# A nanobody against an oxidoreductase dimerisation domain

A lone phenylalanine sits in a loop at the binding site, among leucines, glutamates and arginines. It belongs to our target, a pyridine nucleotide-disulphide oxidoreductase dimerisation domain-containing protein from Pseudomonadota. All structures here are computed, and every outcome comes from comparing predicted interfaces rather than from measurement.

Target sequence: MATVGLTEAEAIEQGFSVDTRELDLENVPRALVNFDTGGFIKLVAERDSGRLLGVQAVAGEAGELIQTAVMALRARMTVHDIANELFPYLTMVEGLKLCAQTFTKDVTQLSCCAG

Starting nanobody: QVQLQESGGGLVQAGGSLTLSCAVSGLIDSVEAVGWFRQAPGKEREFVAAIFWRTNKPYYTDSVKGRFTISRDNAKNTVFLQMNSLKPEDTAVYYCAATTELLPVPELIAERFEYWGQGTQVTVSS

Structure prediction before any mutation:
């Protein structure tokens, strides 16, 4: 498990109004190709602004994926920024974009690397 | 860059009270938390209290809960530490510190704070 920033509980404790989305890895194309879909990617955001507050991931290559999340937090990105950003096709890190897209889309509507 | 200037330290008898001030200036919009740390002679710098900048939510280490209050004057960007019921064990150099990272409570440690004041001595006599 890799984590950066705040969990949902920690963000609530600090007084944020919080919204979250969790994407099972069965919805991440790289995980399907690897036959390694045990796990999830979770984004914690401030409800009104969409500012990213934290990321938790249980996944293969979670360390690599979480480094992108570190940079997104440092840049003060919103989940909407992440959802609309260009991510490398068929990577585990693409799962961050896919999870961010579920703040406005159903999982059946997800697109990867759509640029 | 964030700049921090402490004031208000001094000598006080056990059971007494003292208020520390920390003036915060510079790139204040980048700040996520301001906290107080203390260092007694021969000991590591330890966390005392913090205020989360976006929510004004305070947090305290257990040994000071109920005795210390952290607060913020948003108009002047000044953070206060009101210290009541002081004990000789509270004797230390007190530092104001700031971080630009969102830190969970267990990570409120000196290594995660980026900007530091010069420190102010608090001495509690028995």
């Amino acid at each position: 498990m890799a984590t950066v920033g705040l969990t949902e509980a920690e963000a609530i404790e600090q007084g944020f109004s919080v919204d979250t989305r969790e994407l099972d890895l069965e919805n991440v194309p790289r995980a399907l190709v690897n036959f390694d879909t045990g796990g999830f990617i979770k984004l914690v955001a401030e409800r009104d602004s969409g500012r990213l507050l934290g990321v938790q991931a249980v996944a293969g290559e979670a360390g690599e994926l979480i480094q992108t999340a570190v940079m997104a937090l440092r840049a003060r990105m919103t989940v909407h920024d992440i959802a609309n950003e260009l991510f490398p096709y068929l990577t585990m890190v693409e799962g961050l974009k896919l999870c961010a897209q579920t703040f406005t889309k159903d999982v059946t509507q997800l697109s990867c690397c759509a640029g | 860059q964030v700049q921090l200037q402490e004031s208000g330290g001094g000598l006080v008898q056990a059971g007494g009270s003292l208020t520390l001030s920390c003036a915060v200036s510079g790139l204040i919009d980048s700040v996520e938390a301001v906290g107080w740390f203390r260092q007694a002679p021969g000991k590591e710098r330890e966390f005392v209290a913090a205020i989360f900048w976006r929510t004004n939510k305070p947090y305290y280490t257990d040994s000071v809960k109920g005795r210390f209050t952290i607060s913020r004057d948003n108009a002047k960007n000044t953070v206060f530490l009101q210290m009541n019921s002081l004990k000789p064990e509270d004797t230390a150099v007190y530092y104001c510190a700031a971080t630009t990272e969102l830190l969970p409570v267990p990570e409120l440690i000196a290594e995660r704070f980026e900007y530091w004041g010069q420190g102010t001595q608090v001495t509690v006599s028995s």

Numbering runs sequentially along each chain, with no antibody scheme. Substitutions are always in the binder and are made on the current lead, initially the starting design.

## Trial 1

Q: What happens with E101→R/P104→F, both in CDR3?

A: The variant ranks far lower and cannot be placed reliably on the target. In the lead, E101 forms a salt bridge with target R74, and P104 rests against target L6 and E10. Arginine would set like charges together, while phenylalanine adds bulk and removes proline's backbone restraint. Either could be responsible.

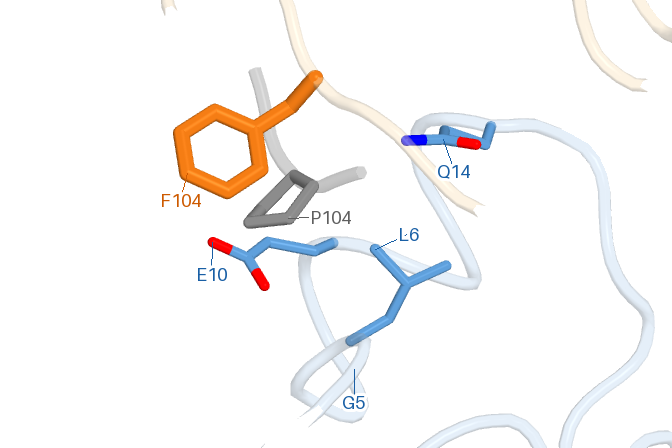
P104→F beside target L6, E10 and Q14, with the old side chain gray, the new one orange and target residues blue. Throughout, dashed lines are the polar contacts of just the one model drawn; some don't hold up in repeat predictions, and the text doesn't count them.

## Trial 2

Q: How does F52→H/P104→K, in CDR2 and CDR3, compare?

A: Predicted binding is greatly reduced, and the pose becomes uncertain. Histidine is more polar than the phenylalanine that lies against target Q14. Lysine might in principle pair with target E10, but it is probably a poor replacement for a compact ring beside target L6.

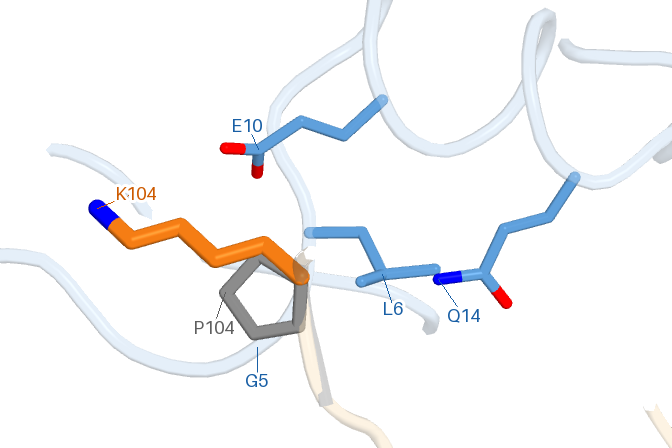
P104→K near target L6, E10 and Q14, with the variant overlaid on the earlier pose.

## Trial 3

Q: Suppose CDR3 stays hydrophobic, with L103→M/P104→L?

A: The modelled interface deteriorates sharply, leaving no dependable pose. L103 hydrogen-bonds to target Q14 through its backbone, which methionine could also do. That casts suspicion on losing the neighboring proline, which may shape the loop, though the two changes are not separated.

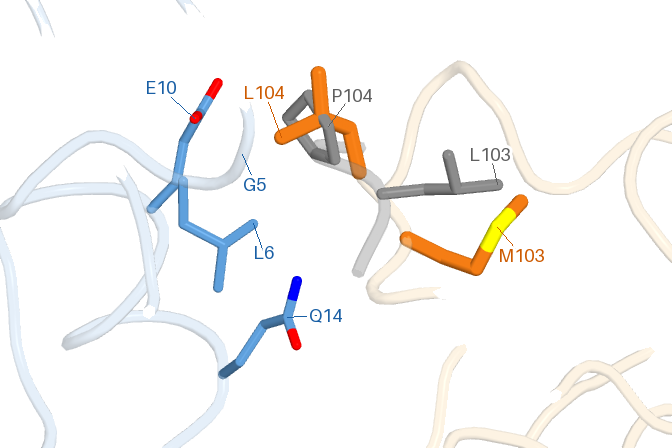
L103→M/P104→L near target L6, E10 and Q14.

## Trial 4

Q: What do you expect from T55→Y/K57→E in CDR2?

A: The pair is predicted to be strongly deleterious, and no trustworthy complex emerges. In the lead, T55 nestles against target Q14 and G15 and hydrogen-bonds to the Q14 backbone, while K57 bonds to the backbone of target E13. Tyrosine may be too large here, and glutamate would bring negative charge toward E13.

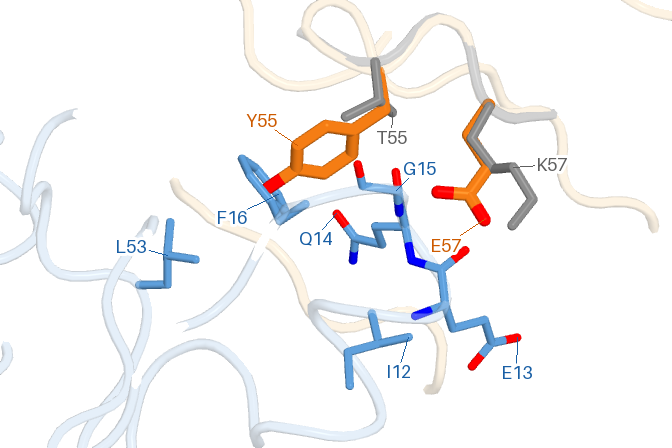
T55→Y/K57→E near target E13, Q14, G15 and F16, with the variant overlaid on the earlier pose.

## Trial 5

Q: Where does R54→I/E101→F, in CDR2 and CDR3, leave us?

A: It ranks higher and becomes the current lead. R54 lies against target F16 but carries positive charge close to target R51 and R76. Isoleucine keeps the F16 contact and presumably relieves the repulsion.

F101 still leans on target R74, without glutamate's salt bridge, and the backbone of binder T100 gains a hydrogen bond to R74. Binder E114 also loses its salt bridge there, and binder E32 stops packing against target R76. Salt bridges alone are evidently a poor guide to the ranking.

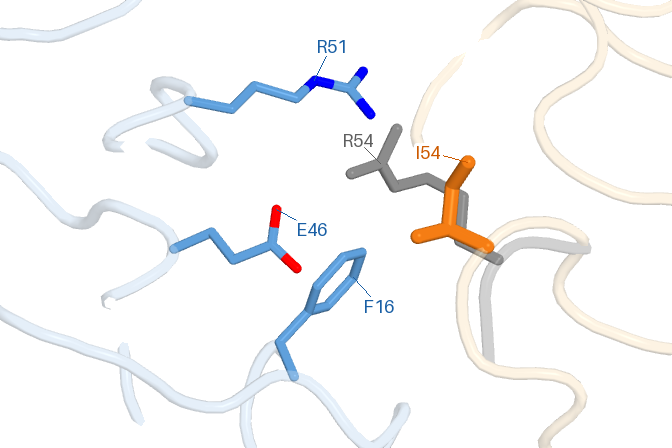
R54→I beside target F16, E46 and R51.

## Trial 6

Q: What follows from F52→I/Y59→F, both in CDR2?

A: The modelled interface improves, and both substitutions are carried forward. I52 touches target F16 as well as Q14, where phenylalanine reached only Q14. Y59 has no consistent partner, but F59, lacking the hydroxyl, settles against target E13 and Q14. The broader packing plausibly outweighs the loss of binder K57's hydrogen bond to the E13 backbone.

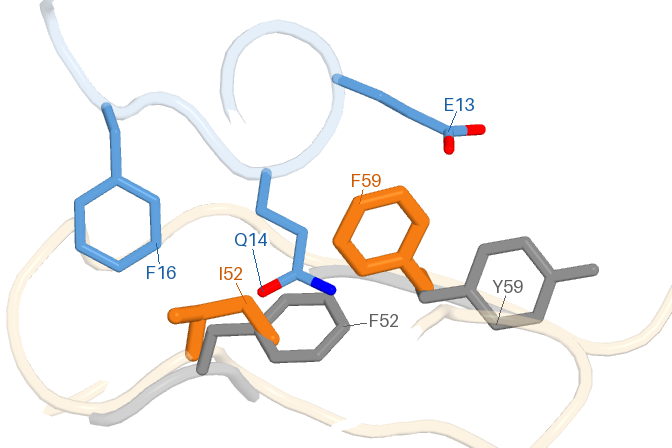
F52→I/Y59→F beside target E13, Q14 and F16.

## Trial 7

Q: And I52→K/T100→F, in CDR2 and CDR3?

A: This is predicted to diminish binding greatly. K52 adds a hydrogen bond to target Q14 but loses target F16. T100 bonds to target R74 through both backbone and side chain, whereas F100 only grazes it. A new backbone bond from binder V31 to target R76 apparently cannot make up for these losses.

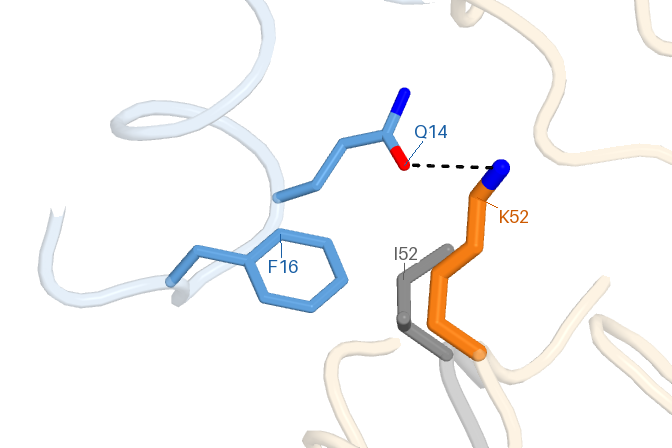
I52→K beside target Q14 and F16.

## Trial 8

Q: How does the lead respond to S30→P in CDR1 with F101→K/L102→W in CDR3?

A: Its predicted binding is much reduced, with no convincing placement on the target. Proline could disturb S30's backbone hydrogen bond to target R76. Lysine puts positive charge beside target R74, as arginine did in trial 1. Tryptophan may overfill the hydrophobic patch that L102 occupies among target L6, F16 and L53. We cannot apportion the blame.

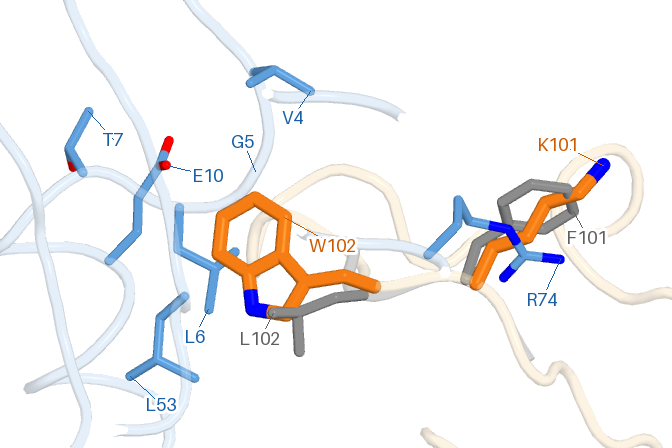
F101→K/L102→W near target V4, L6, L53 and R74, with the variant overlaid on the earlier pose.

## Trial 9

Q: What about T55→V/F59→R in CDR2 with L102→V in CDR3?

A: The combination ranks far lower, and its pose is unresolved. Valine resembles T55 but lacks a hydroxyl to offer the backbone of target Q14. Arginine replaces the ring lying on target E13 and Q14. V102 is shorter than leucine and may underfill the patch at target L6, F16 and L53.

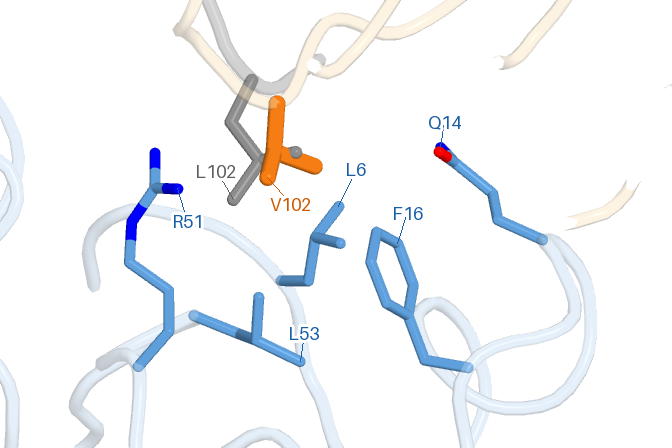
L102→V near target L6, F16, R51 and L53.

## Trial 10

Q: What comes of E32→D/I54→E/L103→F, one substitution in each CDR?

A: The set is predicted to boost binding and becomes the current lead. D32 keeps the salt bridges to target R51 and R76, and F103 keeps the backbone bond to target Q14. E54 stays against target F16 and adds a salt bridge to R51, despite approaching the like-charged target E46.

Binder F101 now also reaches target V4 and L73, and binder L102 meets R51. Better charge matching and a snugger CDR3 are both plausible causes, but no single substitution can claim the gain.

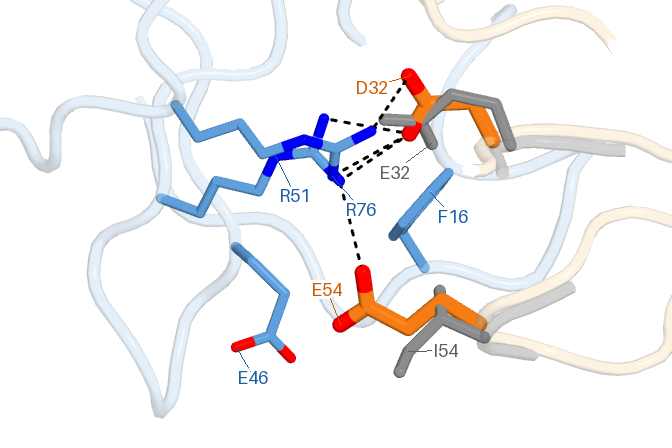
E32→D/I54→E beside target F16, E46, R51 and R76.

## Trial 11

Q: What if D32→E/F59→Y/F101→E restores a starting residue in each CDR?

A: Predicted binding is reduced. E32 makes the same salt bridges as aspartate. Y59 trades packing on target E13 and Q14 for a hydrogen bond to the E13 backbone, which binder K57 also regains. E101 pairs with target R74 but gives up target V4 and L73, and binder T100 loses its bonds to R74. Although E54 no longer crowds target E46, the lost packing and T100 bonds seem to matter more.

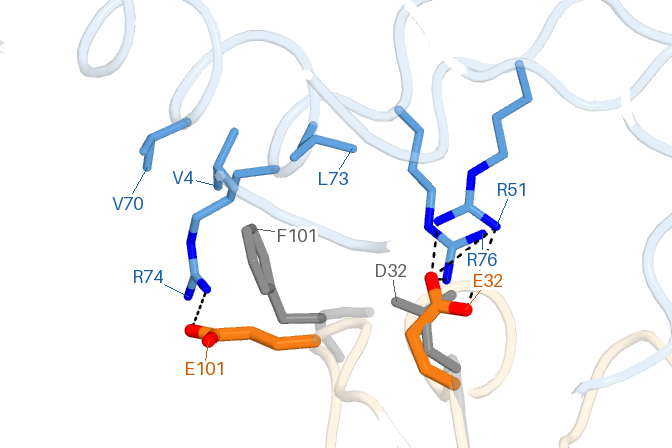
D32→E/F101→E beside target V4, R51, L73, R74 and R76.

## Trial 12

Q: How does F59→L in CDR2 fare with T100→R/P104→V in CDR3?

A: The modelled interface deteriorates markedly. L59 finds no lasting contact where phenylalanine lay on target E13 and Q14. R100 bonds through its backbone to target R76 instead of R74. V104 leaves proline's place at target L6 and E10 for L73 and R74, while binder F101 loses target V4 and L73, and binder L102 loses target R51. CDR3 appears to have shifted out of its seat.

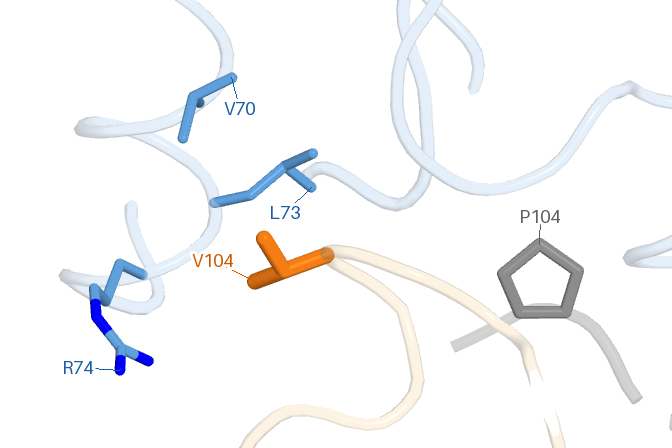
P104→V beside target V70, L73 and R74, with the earlier binder overlaid on the new pose.

## Trial 13

Q: What is the effect of T55→Q/P104→R, in CDR2 and CDR3?

A: It is predicted to be highly deleterious. Q55 still lies along target Q14, G15 and F16, but without threonine's hydrogen bond. R104 forms a salt bridge with target E10 and loses target L6. Binder T100 gains a backbone bond to target R76, yet binder I52 and E54 both come away from F16. Again, new polar contacts seem not to repay lost hydrophobic ones.

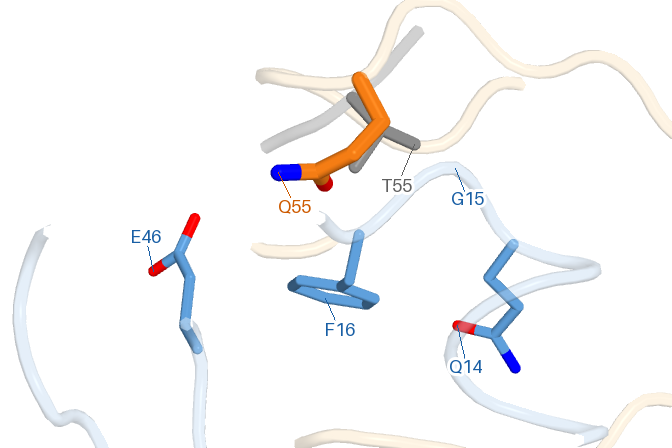
T55→Q beside target Q14, G15, F16 and E46.

## Trial 14

Q: What do two aromatic rings in CDR2, I52→F/E54→Y, do?

A: The variant ranks lower. F52 keeps target Q14 but loses F16. Y54 gives up both F16 and the salt bridge to target R51, and merely brushes R51 and R76. Binder F59 and V105 also lose contact with Q14. The bulkier rings probably fit this surface less closely.

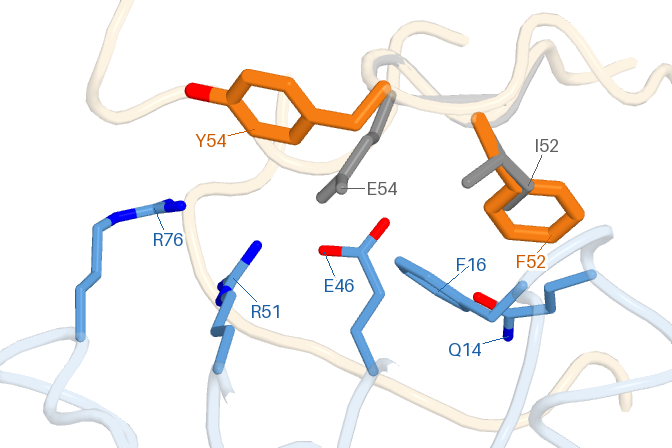
I52→F/E54→Y beside target Q14, F16, R51 and R76.

## Trial 15

Q: What if CDR1 and CDR2 exchange acids, with D32→E/E54→D?

A: The exchange is predicted to diminish binding. E32 retains its salt bridges to target R51 and R76. D54 still pairs with R51 and avoids target E46, but no longer touches target F16. Binder S30, L102 and E114 lose their contacts with target R76, R51 and R74, respectively. The charges are the same, so side-chain length likely matters at one or both positions.

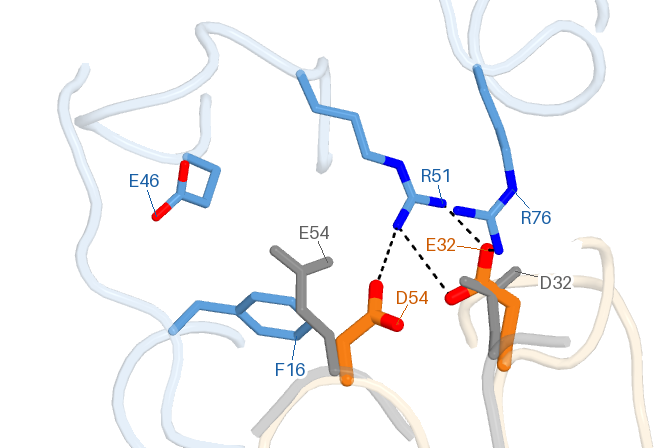
D32→E/E54→D beside target F16, E46, R51 and R76.

## What this target wants

The best design is the lead from trial 10, which differs from the start by E32→D/F52→I/R54→E/Y59→F/E101→F/L103→F. It ranks far higher than the start, and its interface is predicted with confidence.

Its sequence: QVQLQESGGGLVQAGGSLTLSCAVSGLIDSVDAVGWFRQAPGKEREFVAAIIWETNKPFYTDSVKGRFTISRDNAKNTVFLQMNSLKPEDTAVYYCAATTFLFPVPELIAERFEYWGQGTQVTVSS

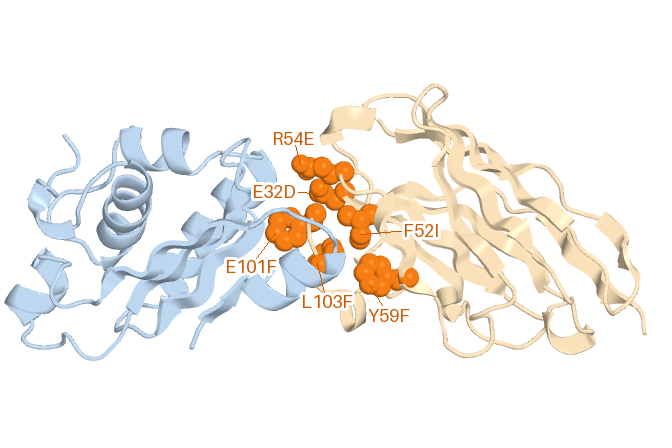
The whole final complex, with the target pale blue, the binder pale orange and side chains that differ from the start as orange spheres.

Since substitutions always came in groups, the preferences at individual positions are inferences.

The predictions favor close packing around target F16 and Q14. In the binder, that means isoleucine at 52, a small hydrogen-bonding threonine at 55, phenylalanine at 59, and leucine at 102 reaching target L6 and L53. Position 103 bonds to Q14 through its backbone and accommodates leucine or phenylalanine.

Target R51 and R76 are best met by acids: aspartate at binder position 32, and at 54 a glutamate long enough to touch F16 while pairing with R51. Around target R74, the predictions favor threonine at 100 for hydrogen bonding and phenylalanine at 101, which also covers target V4 and L73, with binder E114 supplying the salt bridge.

They disfavor positive charge at binder positions 54 and 101, aromatic bulk at 52 and 54, and trading hydrophobic packing for a polar contact. Every variant that replaces binder T55, T100, L102 or P104 ranks far lower, so those residues are the safest to keep.